The starting design is a 68-residue minibinder that lays its first and third helices against a YbaB/EbfC family nucleoid-associated protein from Bacteroidota.

Target: MTIAAVKKATNGKSVTPSMETKKDEQVVKENPILSLEKRIQKVQNLGIVIEKWKKLNDAKQNLSEFQLGNDGLSSTITLKDASGREFKTSHNIVVSTVLESVQAVLDQKIVEVEAQINFE

Starting design: GTDDEDFSKSELFFLLAAPYFALIATKGGSFEEFKKKLAEAYESTGADDPDIFKSAVKFFEKFFDAIQ

In silico complex, binder last:
């Protein structure tokens, strides 16, 4: 049995690409207006999901900035919202509880939204 | 020390607010529903600091806007 001959034949340029995928211009026979409406609606829905994704990531970045507002003192941590209001505490459990709760929700929502992003 | 175990009323308020946020946000609850729970936490802890309540509302609202 000559396995080498098979490898040479499959490597040749004379392999016929008779696959239908090459000719995907064979359009599914649907009402063209209805098909276009479905595609437009898909794009509109994707746009909504992508804007949601952007908002979630912006919120996650804002959460990280709360940690950057901490001046590195391990005994005192500042919670500061976007309006500049401050809450200072020396209890790390308070800060970690608040930030971890928000982080967990954002991460869960990001995963959910990313699962909805389908370009096909 | 033992003073590390004593939370201020504002700290207790945030300690209650955090799990309320997670609970309501993950179940798809509204910000108004959360604000009611936030007000309950404010009253039950006796924080008595209207500026800290307003700051908490603003802090959590921005994340609720992203989640909604």
């Amino acid at each position: 049995m000559t396995i080498a001959a098979v490898k040479k034949a499959t490597n040749g340029k004379s392999v016929t690409p008779s696959m239908e995928t090459k000719k995907d211009e064979q359009v599914v026979k649907e009402n063209p207006i209805l098909s276009l409406e479905k595609r437009i609606q898909k794009v509109q829905n994707l746009g909504i999901v992508i804007e949601k994704w952007k908002k979630l990531n912006d919120a996650k970045q804002n959460l990280s900035e709360f940690q950057l507002g901490n001046d590195g003192l391990s005994s005192t941590i500042t919670l500061k919202d976007a309006s500049g209001r401050e809450f200072k505490t020396s209890h790390n459990i308070v800060v970690s509880t608040v930030l971890e709760s928000v982080q967990a929700v954002l991460d869960q929502k990001i995963v959910e939204v990313e699962a909805q992003i389908n370009f096909e | 020390g033992t003073d590390d175990e004593d939370f201020s009323k504002s700290e207790l308020f945030f300690l209650l607010a955090a799990p309320y946020f997670a609970l309501i946000a993950t179940k798809g609850g509204s910000f108004e529903e959360f604000k009611k729970k936030l007000a309950e936490a404010y009253e039950s802890t006796g924080a008595d600091d209207p500026d800290i309540f307003k700051s908490a509302v603003k802090f959590f609202e921005k994340f609720f806007d992203a989640i909604q």

Binder helix 1 follows the target helix from V94 to V105. Helix 3 runs from the target's strand residues R85 and F87, past F66 and V102, to K52. All structures and outcomes here are computed predictions, untested by experiment. Each trial modifies the running best, initially this design, and is compared with it.

## Trial 1: positions 7 and 63

Does F7N+F63W weaken or strengthen the binder's grip? It is predicted to weaken it greatly, leaving no reliable pose. The binder's loop residue F7 had rested on target H91, I93 and V94, and its F63, in helix 3, on target A59, L63, V102 and L106. Asparagine offers less nonpolar surface, and tryptophan may be too bulky.

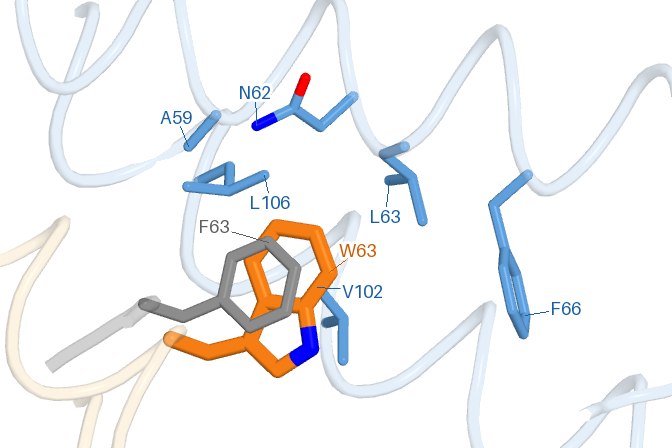
F63W near target A59, L63, V102 and L106, with the old side chain gray, the new orange and target residues blue. Throughout, dashed lines are the polar contacts of just the one model drawn; the description keeps to bonds found in a majority of the models.

## Trial 2: positions 6, 63 and 68

Would D6S+F63L+Q68Y lose grip? Yes, the predicted grip loosens sharply, and no dependable placement emerges. Binder D6 only grazed target H91, while the terminal Q68 hydrogen-bonded through its backbone to target K52. Leucine may underfill the ring's site at 63, though the effects cannot be separated.

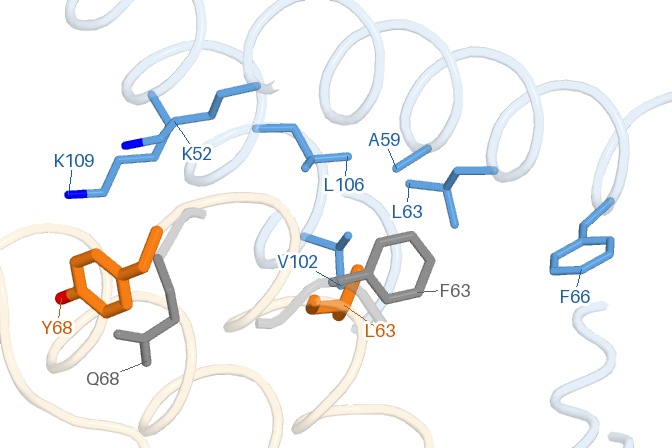
F63L and Q68Y with target K52, L63, V102 and L106.

## Trial 3: positions 22 and 63

Could A22R+F63Y weaken the interaction? Unlikely; it is expected to strengthen it. In binder helix 1, R22 lies along target S101, A104 and V105, which alanine hardly reached. Binder Y63 keeps a ring against target A59, L63 and V102 and adds a hydrogen bond to N62. Either may help, and both are carried forward.

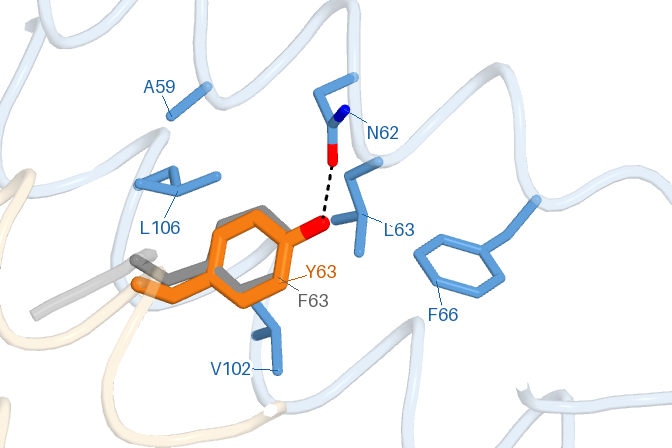
F63Y among target A59, N62, L63 and V102.

## Trial 4: positions 14 and 67

Can F14Q+I67F out-bind the running best? No, it is predicted to fall far short, without a credible pose. Binder F14 had nestled against target L79, F87 and V98, an oily patch probably ill suited to glutamine. Binder I67 touched target L56, V105 and K109, where a rigid ring may fit poorly.

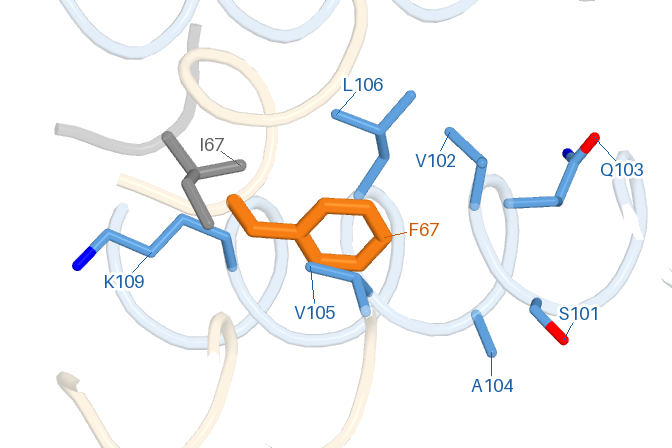
I67F, laid onto the earlier design's pose, near target V105, L106 and K109.

## Trial 5: positions 14, 51 and 66

Does F14L+D51S+A66I weaken or strengthen the grip? It strengthens the modelled grip greatly. Binder L14 retains target L79 and F87 and trades V98 for V94. In helix 3, S51 gives up aspartate's salt bridge to target R85 but hydrogen-bonds to D81. Binder I66 presses on target L56 and A59, which alanine only brushed. Better nonpolar fit is a plausible reason, though no substitution is isolated. All three are carried forward.

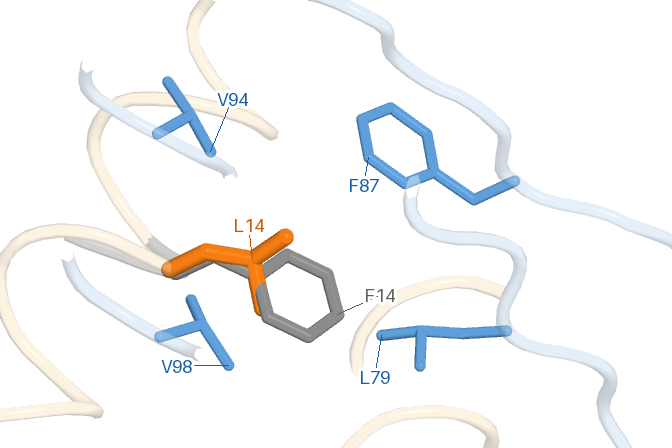
F14L beside target L79, F87, V94 and V98.

## Trial 6: positions 7 and 55

Would F7Q+S55R lose grip? No, the predicted grip stays about the same. Binder Q7 leaves the target's H91 patch for F87 and the K88 backbone. Binder R55 reaches further along the target's strands than serine and forms a salt bridge with D81, but approaches the like-charged R85. Gains and losses may cancel, and neither substitution is kept.

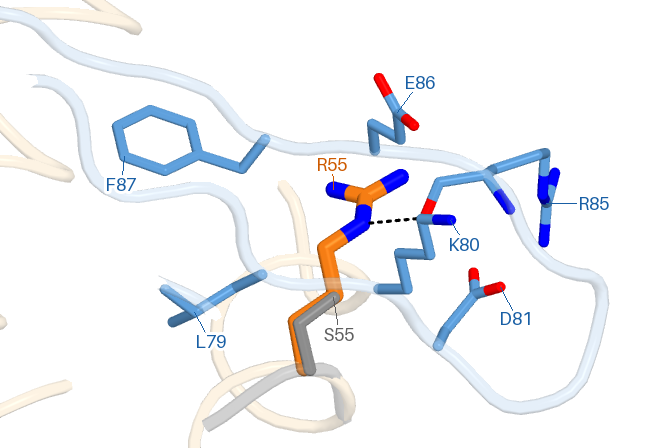
S55R with target K80, D81, R85 and F87.

## Trial 7: positions 11 and 52

Could E11Q+I52F weaken the interaction? Yes, it likely weakens it greatly. Binder Q11 preserves glutamate's hydrogen bond to target T89 and its contact with V94. Binder F52 adds target L79 to isoleucine's F87 contact, while binder L14 loses L79. The ring may crowd its neighbour, but these shifts hardly explain so large a drop.

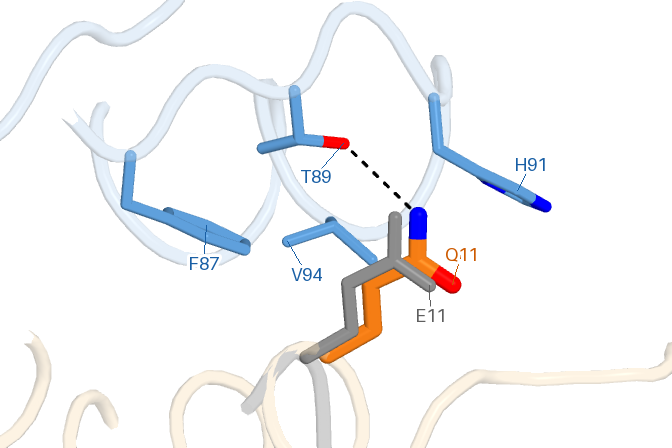
E11Q near target T89, H91 and V94.

## Trial 8: positions 18, 22 and 59

Can A18Q+R22V+F59W out-bind the running best? No, it falls short in the prediction. Binder Q18 gains a hydrogen bond to target S101, but V22 cannot reach A104 and V105 as arginine did. Binder W59 keeps target L79 and V98 while losing phenylalanine's contacts with E65, F66 and V102, suggesting that a larger ring seats less well.

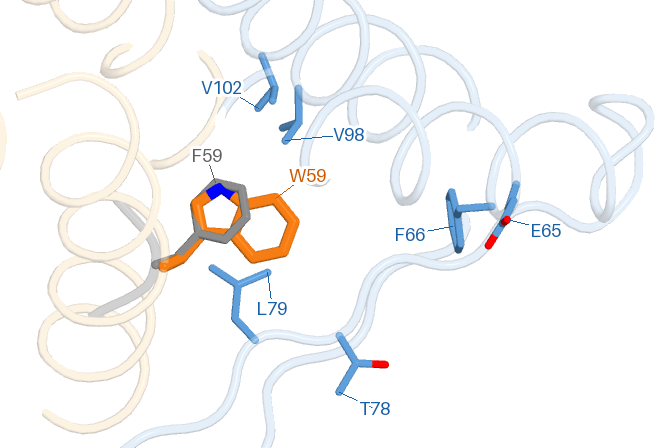
F59W among target F66, L79, V98 and V102.

## Trial 9: positions 54 and 67

Does K54Y+I67M weaken or strengthen the grip? It is predicted to weaken it. Binder position 54 only skims target D81 either way, and M67 meets target V105 and K109 as isoleucine did, so these contacts explain little. Elsewhere, binder F59 slips off target E65 and F66, which may matter.

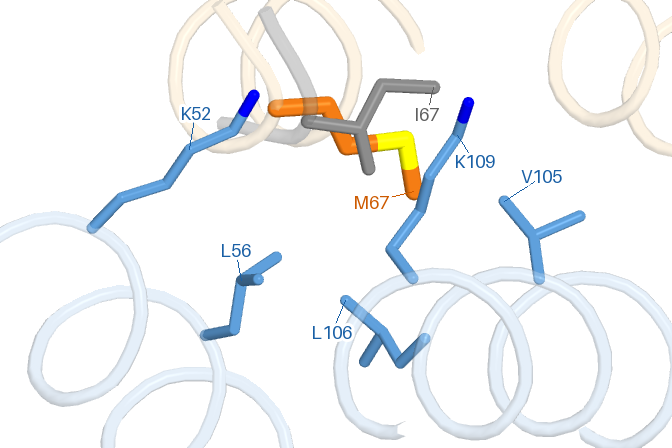
I67M beside target V105 and K109.

## Trial 10: positions 26, 54 and 55

Would T26S+K54Y+S55V lose grip? Yes, its modelled grip loosens. Binder S26 hydrogen-bonds to target Q108 but, lacking threonine's methyl, loses V105. Binder Y54 and V55 reach target R85, yet valine cannot make serine's hydrogen bond to the D81 backbone. Binder S51 also loses its bond to D81, so nonpolar bulk may suit this polar edge poorly.

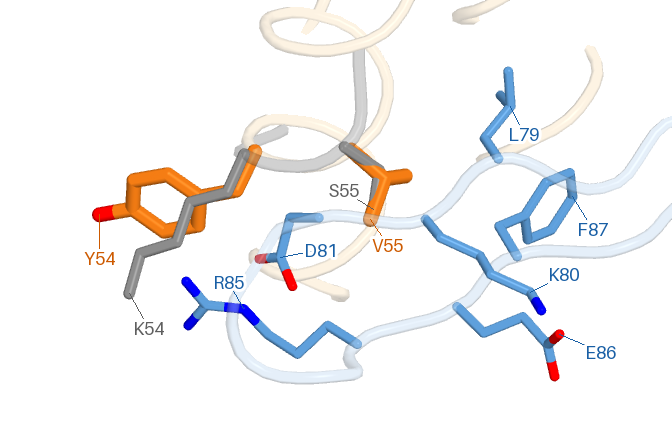
S55V and K54Y with target K80, D81 and R85.

## Trial 11: positions 7, 21 and 52

Could F7S+F21Q+I52M weaken the interaction? Yes, a severe loss is predicted, with no trustworthy pose. Binder F21 had covered target S101, V102 and V105, and polar glutamine probably covers those valines poorly. The binder also gives up F7's ring beside target H91 and I52's branched side chain against F87, so the cause is uncertain.

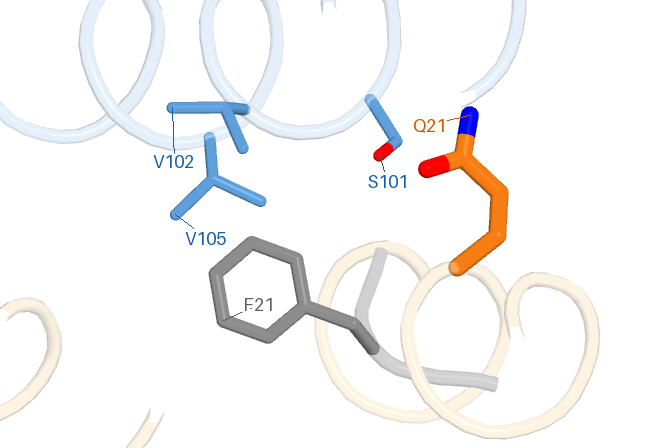
F21Q, laid onto the earlier design's pose, by target S101, V102 and V105.

## Trial 12: positions 21 and 63

Can F21W+Y63E out-bind the running best? No, it is expected to fall short. Binder W21 touches the same target residues as phenylalanine. Binder Y63 had lain against target L63, V102 and L106 and, in the running best, hydrogen-bonded to E65; glutamate merely grazes V102. Swapping that ring for a negative charge near target E65 seems the likelier cost.

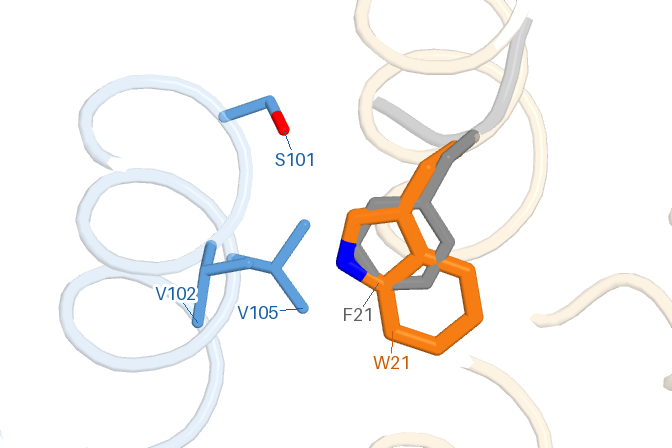
F21W against target S101, V102 and V105.

## Trial 13: positions 6, 14 and 21

Does D6L+L14T+F21L weaken or strengthen the grip? It weakens the computed grip drastically, and the binder finds no convincing position. Binder D6 had little contact to lose. However, T14 and L21 both shrink side chains that covered nonpolar target surface, around F87 and V102 respectively, and may leave gaps.

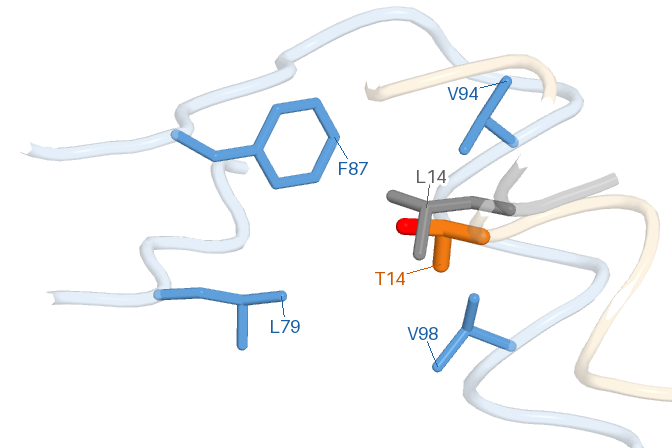
L14T near target L79, F87 and V94.

## Trial 14: positions 11 and 67

Would E11D+I67Y lose grip? Yes, the predicted grip loosens greatly. The shorter binder D11 still hydrogen-bonds to target T89. Binder Y67 abandons target V105 and K109 for K52 and L56, and binder Q68 loses its backbone bond to K52. As in trial 4, a ring at 67 may fit badly.

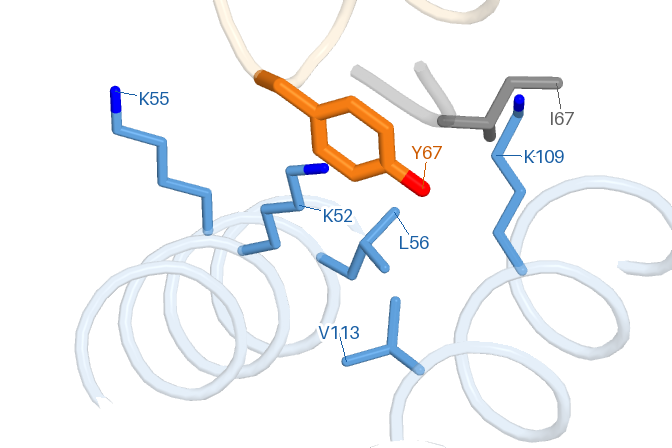
I67Y near target K52, L56 and K109, with the old binder laid onto the new pose.

## Trial 15: positions 6 and 14

Could D6I+L14Y weaken the interaction? Yes, it likely weakens it a great deal. Binder I6 remains peripheral, like aspartate. Binder Y14 meets target L79, F87 and V98, exchanging leucine's V94 contact for V98. Phenylalanine once made those same contacts, so the difficulty may be tyrosine's hydroxyl in a nonpolar site.

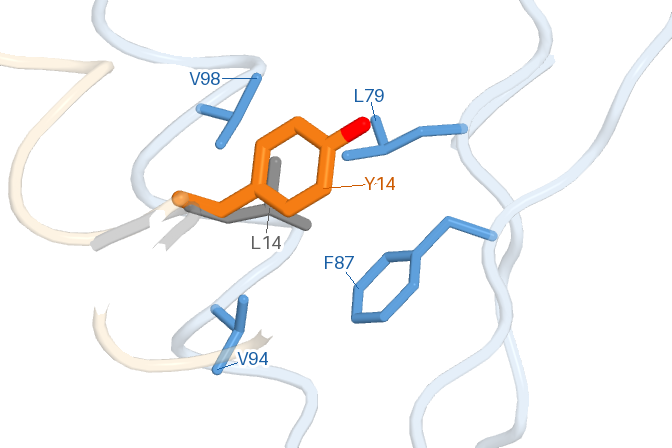
L14Y among target L79, F87, V94 and V98.

## Trial 16: positions 11 and 67

Can E11R+I67L out-bind the running best? No, it is predicted to tie, and is not kept. Despite reversing the charge, binder R11 retains the hydrogen bond to target T89 and reaches H91, while binder F7 leaves that patch. Binder L67 keeps target V105 and K109, consistent with a similar-sized branched side chain fitting there.

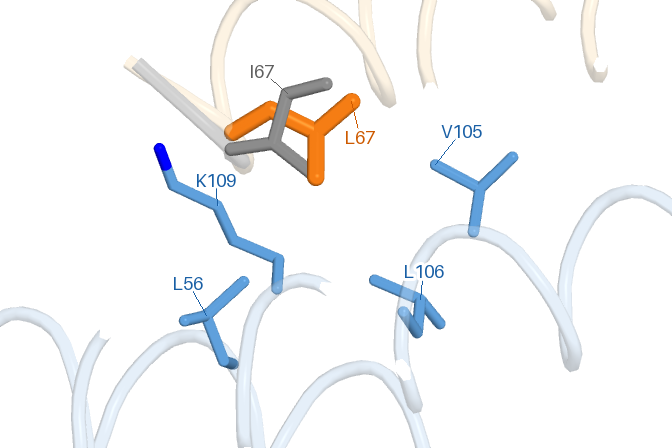
I67L beside target V105, L106 and K109.

## Trial 17: positions 11, 25 and 67

Does E11R+A25N+I67V weaken or strengthen the grip? Neither; the modelled grip is essentially unchanged, and the running best stands. Binder R11 now lacks the T89 hydrogen bond, suggesting it is dispensable. Binder N25 touches target V105 as alanine did, and V67 holds target V105 and K109 while adding L106.

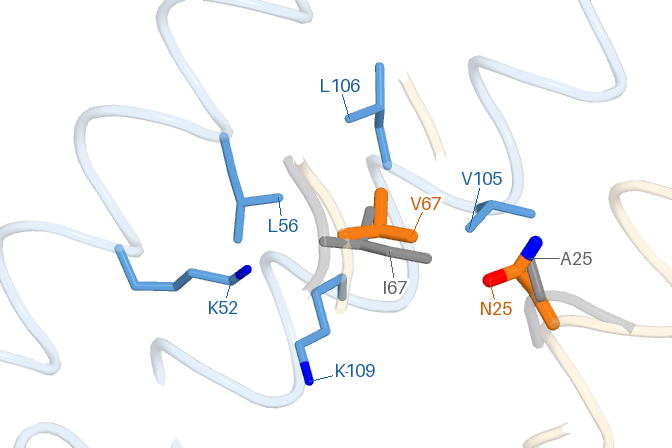
I67V and A25N with target V105, L106 and K109.

## Trial 18: positions 26, 58 and 59

Would T26S+K58Y+F59H lose grip? Yes, its predicted grip loosens. Binder S26 again loses target V105, while Y58 reaches target A82 from a position that scarcely made contact before. Binder H59 hydrogen-bonds to the target's K80 backbone but gives up E65, F66, V98 and V102, probably a poor exchange for phenylalanine's nonpolar packing.

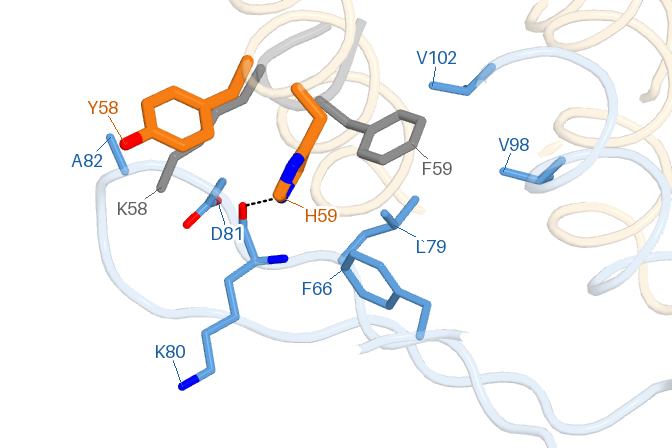
F59H and K58Y with target F66, K80, A82, V98 and V102.

## What this target wants

The overall best comes from trial 5 and carries F14L+A22R+D51S+F63Y+A66I. It is predicted to bind far better than the start, with a confidently modelled interface.

Final design: GTDDEDFSKSELFLLLAAPYFRLIATKGGSFEEFKKKLAEAYESTGADDPSIFKSAVKFFEKYFDIIQ

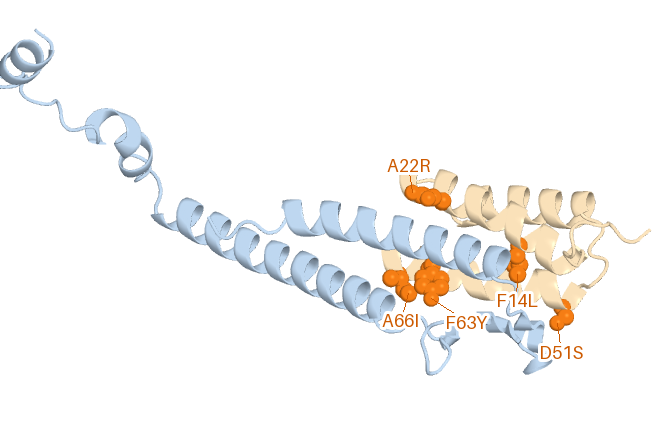
The final complex, with the target pale blue, the binder pale orange and side chains that differ from the start as orange spheres.

The predictions favor close-fitting nonpolar coverage, though substitutions always came in groups and individual preferences are inferred. On binder helix 1, they favor leucine at 14 against target L79, F87 and V94, an aromatic ring at 21 over V102 and V105, and arginine at 22 along S101, A104 and V105. On helix 3, they favor phenylalanine at 59 against target F66, V98 and V102, tyrosine at 63 beside L63 and L106, isoleucine at 66 on L56 and A59, and isoleucine, leucine or valine at 67 against V105 and K109.

At the edge, serines at binder 51 and 55 suit target D81, while positions 7 and 11 accept some alternatives. The predictions argue against polar groups at binder 14, smaller side chains at 21, tryptophan or histidine at 59, a negative charge at 63 and rings at 67. They give little reason to trade well-fitted nonpolar packing for an extra hydrogen bond.